The target is the mRNA interferase MazF from Actinomycetota.

Target sequence: MVRRGQIWTLLRGGSQHRVLVISNDEYNSVDELAIWALTVVREVPHPNHLAVRLDGDDPLPGAYVRIHSVVQILDRDALRDNHGFVSHSTMSAIEAALREFLELP

Starting binder: MKKIIDDDDEDEEFFILEADESNKKFFKRFRKRMKGMYLFLKDLAKNPKIFEEFKSGKISKEDFLKEIKRRRKKYRKKFEN

Here is the predicted structure of the unmutated complex.
């Protein structure tokens, strides 16, 4: 089952992408609802507050979660290869970066 | 680069690479739409009763999805003006 905090491979148009699920588990449990995720990339031009680096406690250490790149995934069959959960500290950093970016208290 | 389309209409996947600062209108609109999505998801997490009612059979799948769509649309409209 797709869960918040997991990194999955997304297959789209013959390409593979990595995504970090941010919709919660109850939302994800309903097949008709689209999963919301952030993109995960190997490199960024300049490390900044809009990208959170994955470390040794995370899947894909050294990659970056881009907090300003959101994808909706309606077709659950396009998700492959559960790479596991990011660490709690990494997820907290992502949430803090999102709140800062979105100008939320 | 694909632009974000926040909607219920299509089976669309969008990846938005950070545009340079010269595209400030697009970036500002993206932030507003993402804020609506984020707050919608947080509201559902705080108020799980609708999911409990659905899973217990108290409301139909049709009524559940209609209410979720209504809440998503409300948050989208709130931040797209």
């Amino acid at each position: 089952m797709v869960r918040r905090g997991q990194i999955w491979t997304l297959l789209r148009g013959g390409s593979q992408h990595r995504v970090l699920v941010i919709s919660n588990d109850e939302y994800n449990s309903v097949d008709e609802l689209a999963i919301w995720a952030l993109t995960v990339v190997r490199e960024v031009p300049h490390p900044n507050h809009l990208a959170v680096r994955l470390d040794g406690d995370d899947p894909l250490p050294g990659a970056y979660v881009r907090i300003h790149s959101v994808v909706q995934i309606l077709d659950r069959d396009a998700l492959r290869d559960n790479h596991g959960f990011v660490s709690h500290s990494t997820m907290s950093a992502i949430e803090a970066a999102l709140r800062e970016f979105l100008e939320l208290p | 680069m694909k632009k974000i389309i926040d909607d219920d209409d299509e089976d669309e996947e969008f990846f938005i690479l950070e545009a340079d600062e010269s595209n400030k209108k697009f970036f500002k609109r993206f932030r507003k739409r993402m804020k609506g999505m984020y707050l919608f998801l947080k509201d559902l997490a705080k108020n799980p009763k609708i999911f409990e009612e659905f899973k217990s059979g108290k409301i139909s799948k049709e009524d559940f999805l209609k209410e979720i769509k209504r809440r998503r649309k409300k948050y989208r409209k709130k931040f797209e003006n």

All structures and binding effects here are computed, not measured.

The first mutant changes the binder's glutamate 13 to aspartate and phenylalanine 51 to alanine. Glu13, in a loop, forms a salt bridge with the target's Arg12, while Phe51, in helix 2, rests against the target's Glu26, Tyr27, Val30 and Leu33. Here's the takeaway: predicted binding deteriorates sharply. No reliable pose emerges, though removing the ring plausibly uncovers a hydrophobic patch.

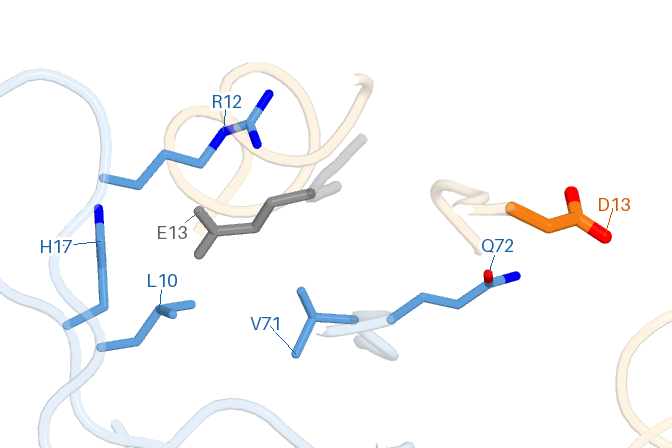
Glutamate 13 to aspartate, overlaid on the starting pose near the target's Arg12, with the old side chain gray, the new one orange and target residues blue. Here and below, any dashes link polar atoms that lie close in one sampled model; some don't hold up in repeat predictions, and the text doesn't count them.

Next come phenylalanine 14 to glutamine, glutamate 18 to lysine and phenylalanine 51 to arginine. The first two, in the binder's strand, only graze the target, at Val71 and at Arg66 and His68 respectively; Phe51 covers its patch. Upon these replacements, the complex is predicted to form far less readily. The pose is again uncertain, but charged arginine seems a poor match for valine and leucine.

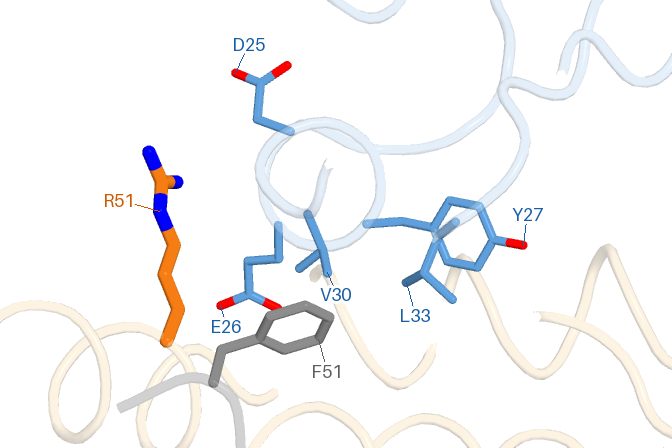
Phenylalanine 51 to arginine, with the target's Glu26, Tyr27, Val30 and Leu33.

Now take glutamate 12 to serine, phenylalanine 64 to tryptophan and isoleucine 68 to leucine. Glu12 brushes the target's Gln72; in helix 3, Phe64 meets the target's Val30 and Leu33, and Ile68 also meets Leu33. Predicted affinity stands far below that of the running best. Tryptophan may be too bulky, but without a trustworthy pose that is a guess.

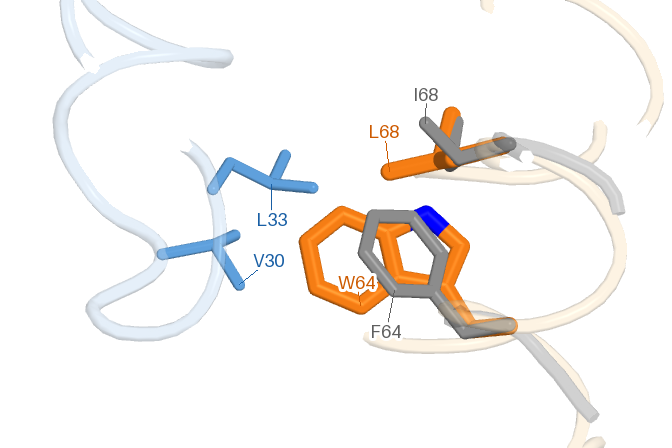
Phenylalanine 64 to tryptophan and isoleucine 68 to leucine, overlaid on the starting pose by the target's Val30 and Leu33.

Another mutant pairs aspartate 7 to threonine, at a loop position with no lasting target contact, with phenylalanine 51 to histidine, on the patch around the target's Val30. Its modelled grip is looser than before. His51 keeps only Glu26, and the binder's Phe64 leaves the target's Leu33, although its Arg72 gains a hydrogen bond to Tyr27. A polar ring probably covers this greasy surface poorly.

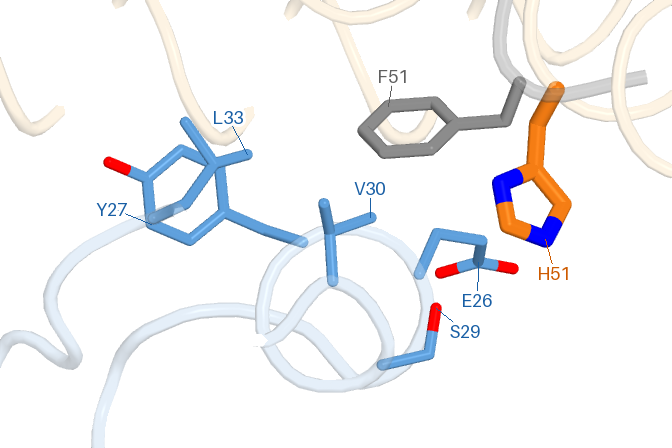
Phenylalanine 51 to histidine, with the target's Glu26, Tyr27, Val30 and Leu33.

Then come methionine 37 to isoleucine and proline 48 to histidine. Met37, in helix 1, reaches the target's Ile22, Trp36 and Val70, while Pro48 skims its Glu26. The result is a predicted affinity loss. His48 settles against Glu26, but Ile37 retains only Trp36. Branching next to the backbone may suit this helical site badly.

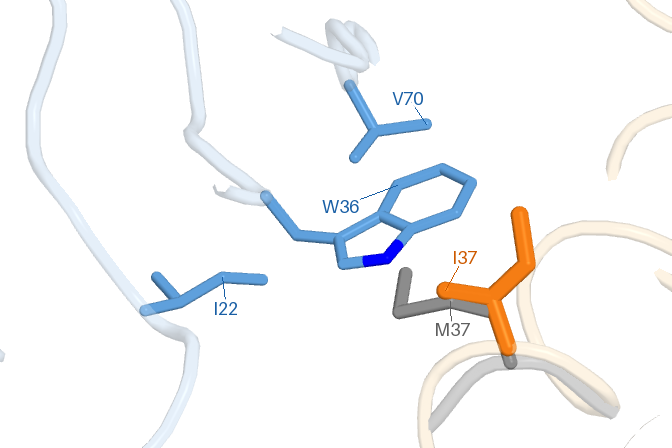
Methionine 37 to isoleucine, with the target's Ile22, Trp36 and Val70.

The next mutant combines glutamate 13 to lysine, methionine 34 to phenylalanine and lysine 42 to glutamate. Glu13 pairs with the target's Arg12. In helix 1, Met34 touches the target's Val70, Phe101 and Leu102, and Lys42 sits near its like-charged Arg99. The takeaway: predicted binding improves, making this the running best.

Phe34 nestles among the target's Ile22, Leu38, Val70, Leu98 and Leu102, apparently filling the pocket better. Glu42 turns a likely repulsion into a salt bridge with Arg99. Lys13 makes backbone hydrogen bonds to the target's Leu74 and Asp75 and lies against Ala78, while the binder's neighbouring Phe14 picks up Ile73. All three replacements carry forward, and none can be credited alone.

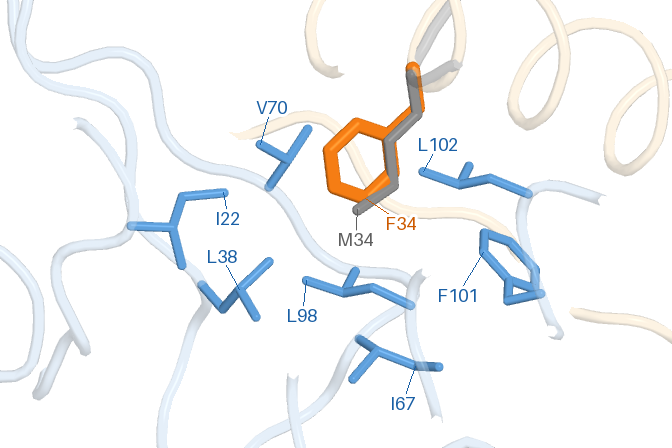
Methionine 34 to phenylalanine, with the target's Ile22, Leu38, Val70, Leu98 and Leu102.

On that background come leucine 17 to isoleucine, lysine 35 to isoleucine and phenylalanine 51 to leucine. Leu17 pairs its backbone with the target's Val70. Lys35 lies along the target's Leu102 and Leu104 and hydrogen-bonds to the Glu103 backbone, and Phe51 covers Glu26, Tyr27 and Val30. Upon these changes, the modelled complex forms much less readily. Ile17 preserves the pairing, but Ile35 keeps only Leu102 and Leu51 loses Tyr27. Hydrophobicity without the original reach seems insufficient.

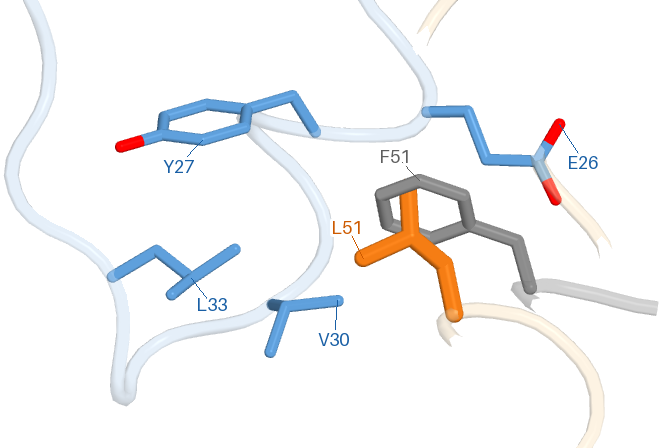
Phenylalanine 51 to leucine, with the target's Glu26, Tyr27 and Val30.

Glutamate 18 to lysine is now tried with glutamate 42 to proline. Glu18 salt-bridges the target's Arg66 and hydrogen-bonds to its Ser69; Glu42 pairs with its Arg99. Computed affinity falls well below that of the running best. Both salt bridges vanish, and Lys18 puts a positive charge beside Arg66. Proline, which cannot donate a backbone hydrogen bond, may also disturb helix 1.

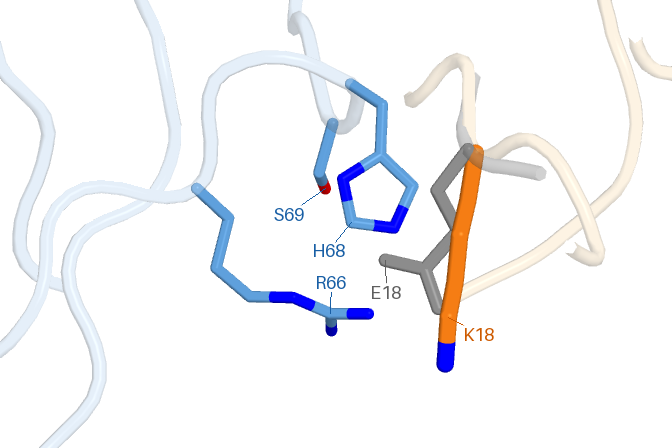
Glutamate 18 to lysine, with the target's Arg66, His68 and Ser69.

Consider glutamate 21 to aspartate, phenylalanine 30 to tyrosine and phenylalanine 34 to tyrosine. Glu21, in a loop, leans on the target's Leu50; Phe30 meets its His68, Val70 and Phe101; and Phe34 fills the pocket. This mutant's predicted grip is looser than before. Asp21 loses contact. Both tyrosines hydrogen-bond to the target backbone, but Tyr30 leaves Phe101 and Tyr34 leaves Ile22 and Leu38. Satisfying the hydroxyls may pull the rings from better hydrophobic positions.

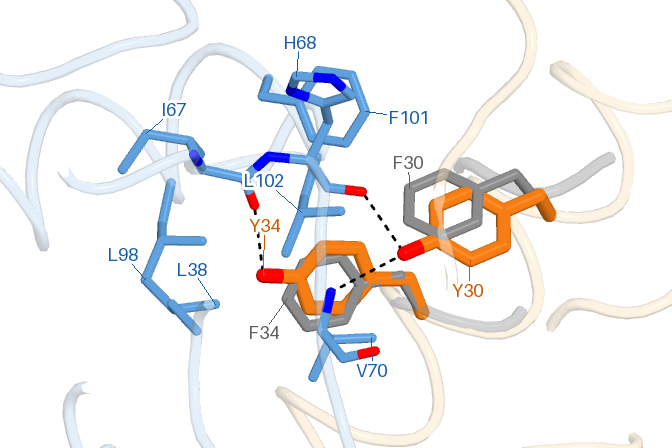
Phenylalanines 30 and 34 to tyrosine, with the target's Leu38, Ile67, His68, Val70 and Phe101.

Next are glutamate 21 to phenylalanine and methionine 37 to leucine. Glu21 touches the target's Leu50, and Met37 now touches just its Trp36. The outcome is a predicted affinity gain, and both replacements enter the running best. Phe21 spans the target's Leu50 and His68, while Leu37 keeps Trp36. The ring probably buries more surface, and leucine suits a helix better than isoleucine does, though their contributions aren't separated.

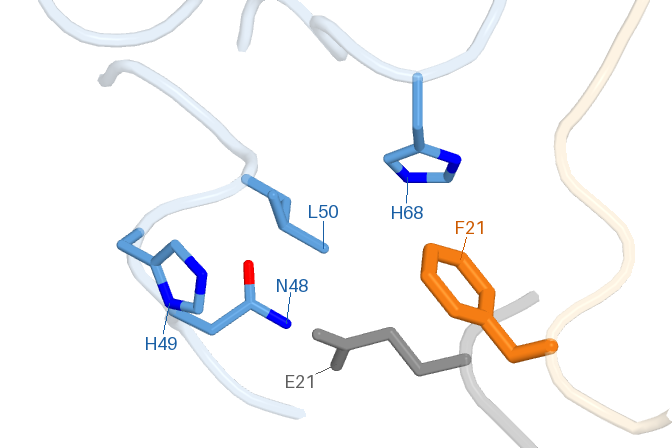
Glutamate 21 to phenylalanine, with the target's Leu50 and His68.

The following mutant has glutamate 12 to alanine, tyrosine 38 to leucine and phenylalanine 40 to leucine. Glu12 grazes the target's Leu74. In helix 1, Tyr38 lies on the target's Leu98, Leu102 and Leu104, and Phe40 on its Tyr27. Here's the takeaway: modelled binding deteriorates. Ala12 and Leu38 keep the same neighbours, but Leu40 no longer holds Tyr27, so the lost aromatic contact is a reasonable suspect.

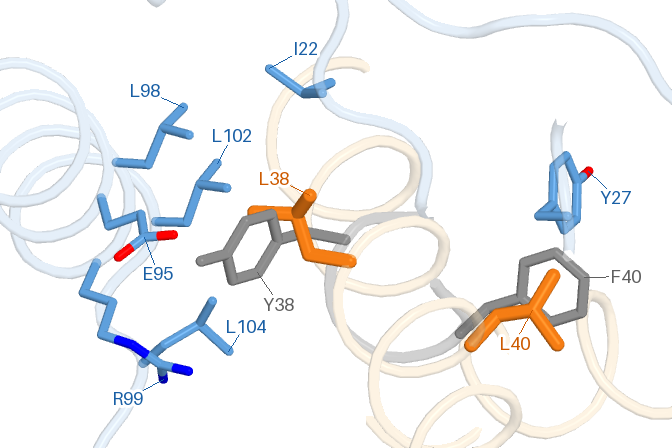
Tyrosine 38 and phenylalanine 40 to leucine, with the target's Tyr27, Leu98, Leu102 and Leu104.

Also in helix 1 are phenylalanine 30 to methionine, lysine 35 to tyrosine and leucine 37 to arginine. Phe30 contacts the target's His68 and Phe101, Lys35 its Leu102 and Leu104, and Leu37 its Trp36. Upon these replacements, the complex is expected to form far less readily. Tyr35 and Arg37 keep those partners, but Met30 disengages and the binder shifts, breaking Lys13's backbone bonds. Losing a ring while putting charge into a hydrophobic face could explain the movement.

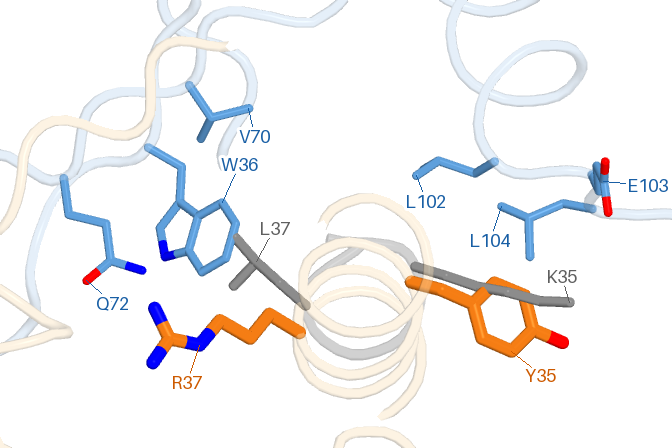
Lysine 35 to tyrosine and leucine 37 to arginine, with the target's Trp36, Leu102 and Leu104.

Then there is glutamate 10 to tyrosine with isoleucine 68 to threonine. Glu10, in a loop, rests against the target's Arg12, and Ile68 now only skims its Leu33. Predicted affinity stands far below that of the running best. Tyr10 loses Arg12, Thr68 stays marginal, and the binder's Phe14 and Glu18 lose hydrogen bonds. The acid may help position the strand, but these contacts don't fully explain so large a drop.

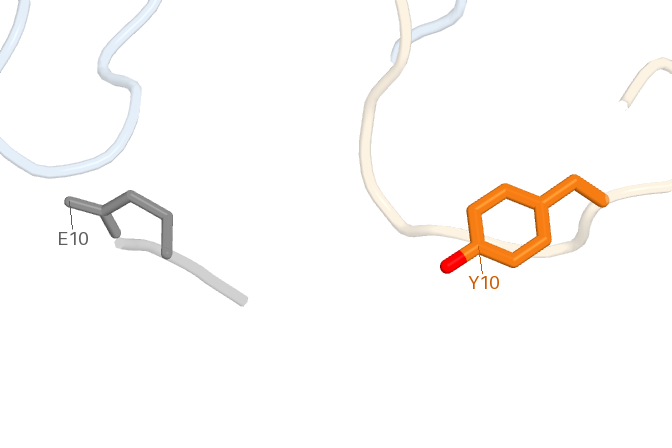
Glutamate 10 to tyrosine, with the earlier binder overlaid on the new pose and no target residue near enough to draw.

Another mutant carries lysine 13 to histidine, glutamate 42 to alanine and proline 48 to arginine. Lys13 engages the target's Leu74, Asp75 and Ala78, Glu42 pairs with its Arg99, and Pro48 brushes its Glu26. The computed grip is much looser than before. There is no dependable pose to inspect, although alanine certainly cannot make the Arg99 salt bridge.

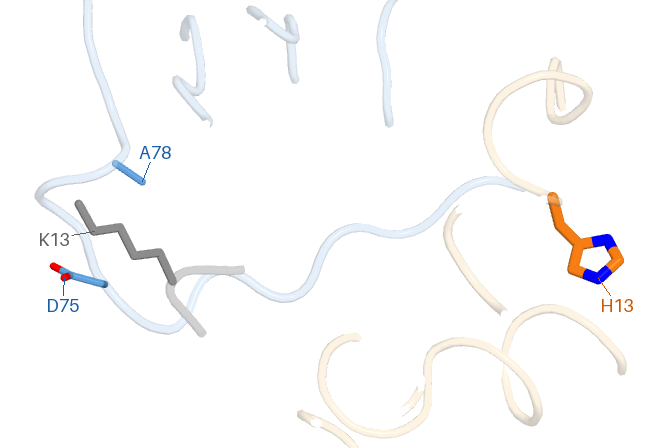
Lysine 13 to histidine, overlaid on the earlier pose by the target's Asp75 and Ala78.

Now try phenylalanine 15 to asparagine, lysine 55 to glutamine and lysine 61 to arginine. Phe15 pairs its backbone with the target's Gln72 and rests on Leu74. Lys55 hydrogen-bonds to the target's Ser29, and Lys61 salt-bridges its Glu32. This gives a predicted affinity loss. Arg61 keeps the bridge, but Gln55 lets go, Asn15 loses both partners, and the binder's Lys13 loses its backbone bonds. Asparagine, a poor strand former, may fray this end of the pairing.

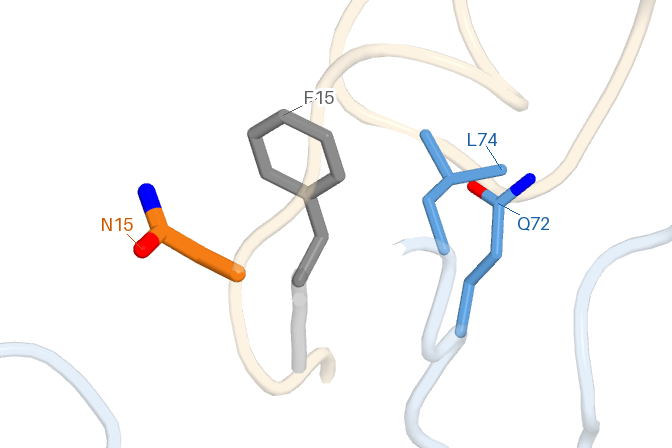
Phenylalanine 15 to asparagine, with the target's Gln72 and Leu74.

Next come glutamate 10 to aspartate, phenylalanine 14 to arginine and glutamate 18 to glutamine. Glu10 touches the target's Arg12, Phe14 sits among its Leu10, Arg12, His17, Val71 and Ile73, and Glu18 engages its Arg66 and Ser69. The takeaway: predicted binding deteriorates. Asp10 loses Arg12, Arg14 merely grazes Gln72, and Gln18 touches Ser69 without the salt bridge. The strand has probably lost both a hydrophobic anchor and useful charge pairing.

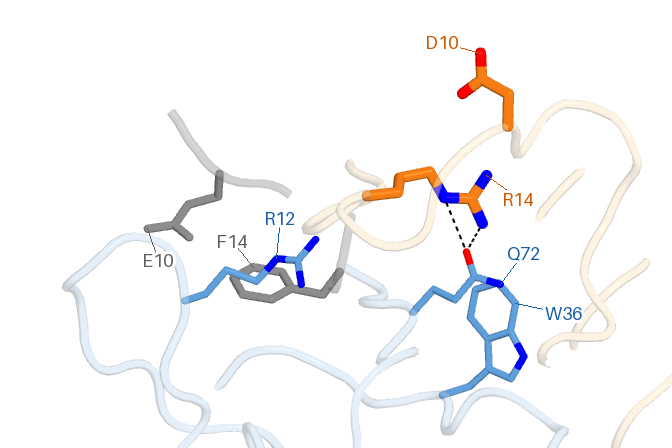
Phenylalanine 14 to arginine and glutamate 10 to aspartate, with the earlier binder overlaid on the new pose and the target's Arg12, Trp36 and Gln72.

Glutamate 42 to glutamine is paired with phenylalanine 54 to alanine. Glu42 bridges to the target's Arg99, while Phe54, in helix 2, is only lightly in touch with its Val30. Upon these changes, the modelled complex forms much less readily. Neither new residue holds a contact. Glutamine has roughly glutamate's shape, which suggests the charge matters, though Phe54 might also support the binder's own fold.

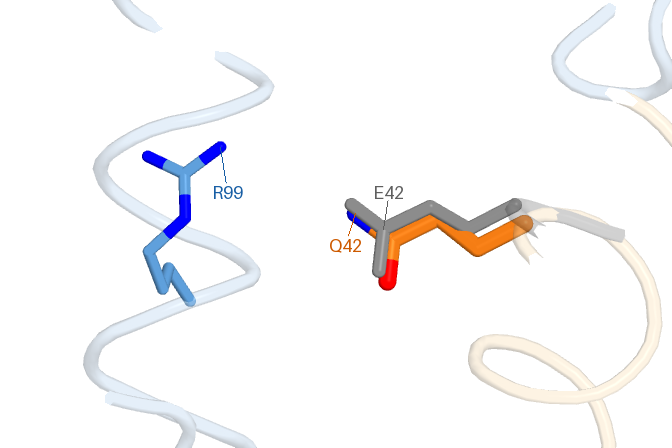
Glutamate 42 to glutamine, with the target's Arg99.

In the strand, take isoleucine 16 to phenylalanine and leucine 17 to methionine. Ile16 contacts the target's Thr39 and Val71, and Leu17 pairs with its Val70 backbone. Predicted affinity stands below that of the running best. Met17 keeps the pairing and adds side-chain contact, while Phe16 extends to the target's Leu10, Arg12 and His17. However, the binder's Phe14 loses His17 and its hydrogen bond to Arg12, so the two rings may compete for one site.

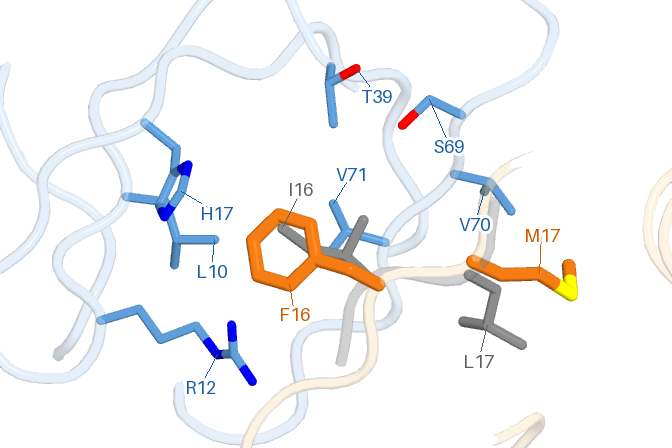
Isoleucine 16 to phenylalanine and leucine 17 to methionine, with the target's Leu10, Arg12, His17, Val70 and Val71.

The best design overall carries glutamate 13 to lysine, glutamate 21 to phenylalanine, methionine 34 to phenylalanine, methionine 37 to leucine and lysine 42 to glutamate. It is predicted to bind far better than the start, with a confidently modelled interface.

Final binder: MKKIIDDDDEDEKFFILEADFSNKKFFKRFRKRFKGLYLFLEDLAKNPKIFEEFKSGKISKEDFLKEIKRRRKKYRKKFEN

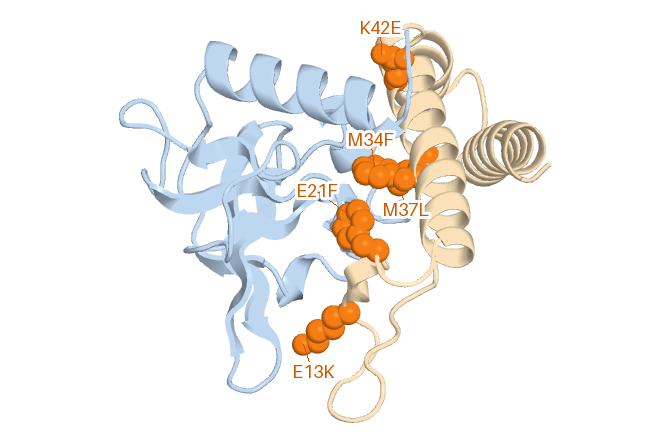
The final complex, with the target pale blue, the binder pale orange and side chains that differ from the start as orange spheres.

So what does MazF want? Replacements came in groups, so individual preferences are inferences. The predictions favor a binder segment, from Lys13 to Ala19, that pairs its backbone with the target between His68 and Asp75. Phe14, Phe15 and Ile16 supply its hydrophobic contacts, and Phe21 covers the target's Leu50 and His68 just beyond.

In the binder's helix 1, they favor phenylalanine at 34 for the pocket, leucine at 37 against the target's Trp36, and aromatic rings at 30, 38 and 40. Phe51 and Phe64 cover the patch around the target's Val30. Around the edges, they favor glutamates at binder positions 10, 18 and 42, facing the target's Arg12, Arg66 and Arg99, and a positive charge at 61, facing Glu32.

They disfavor shrinking the rings or making them polar, adding hydroxyls at 30 and 34, neutralizing or reversing those glutamates, and crowding Phe14 with a bulkier neighbour.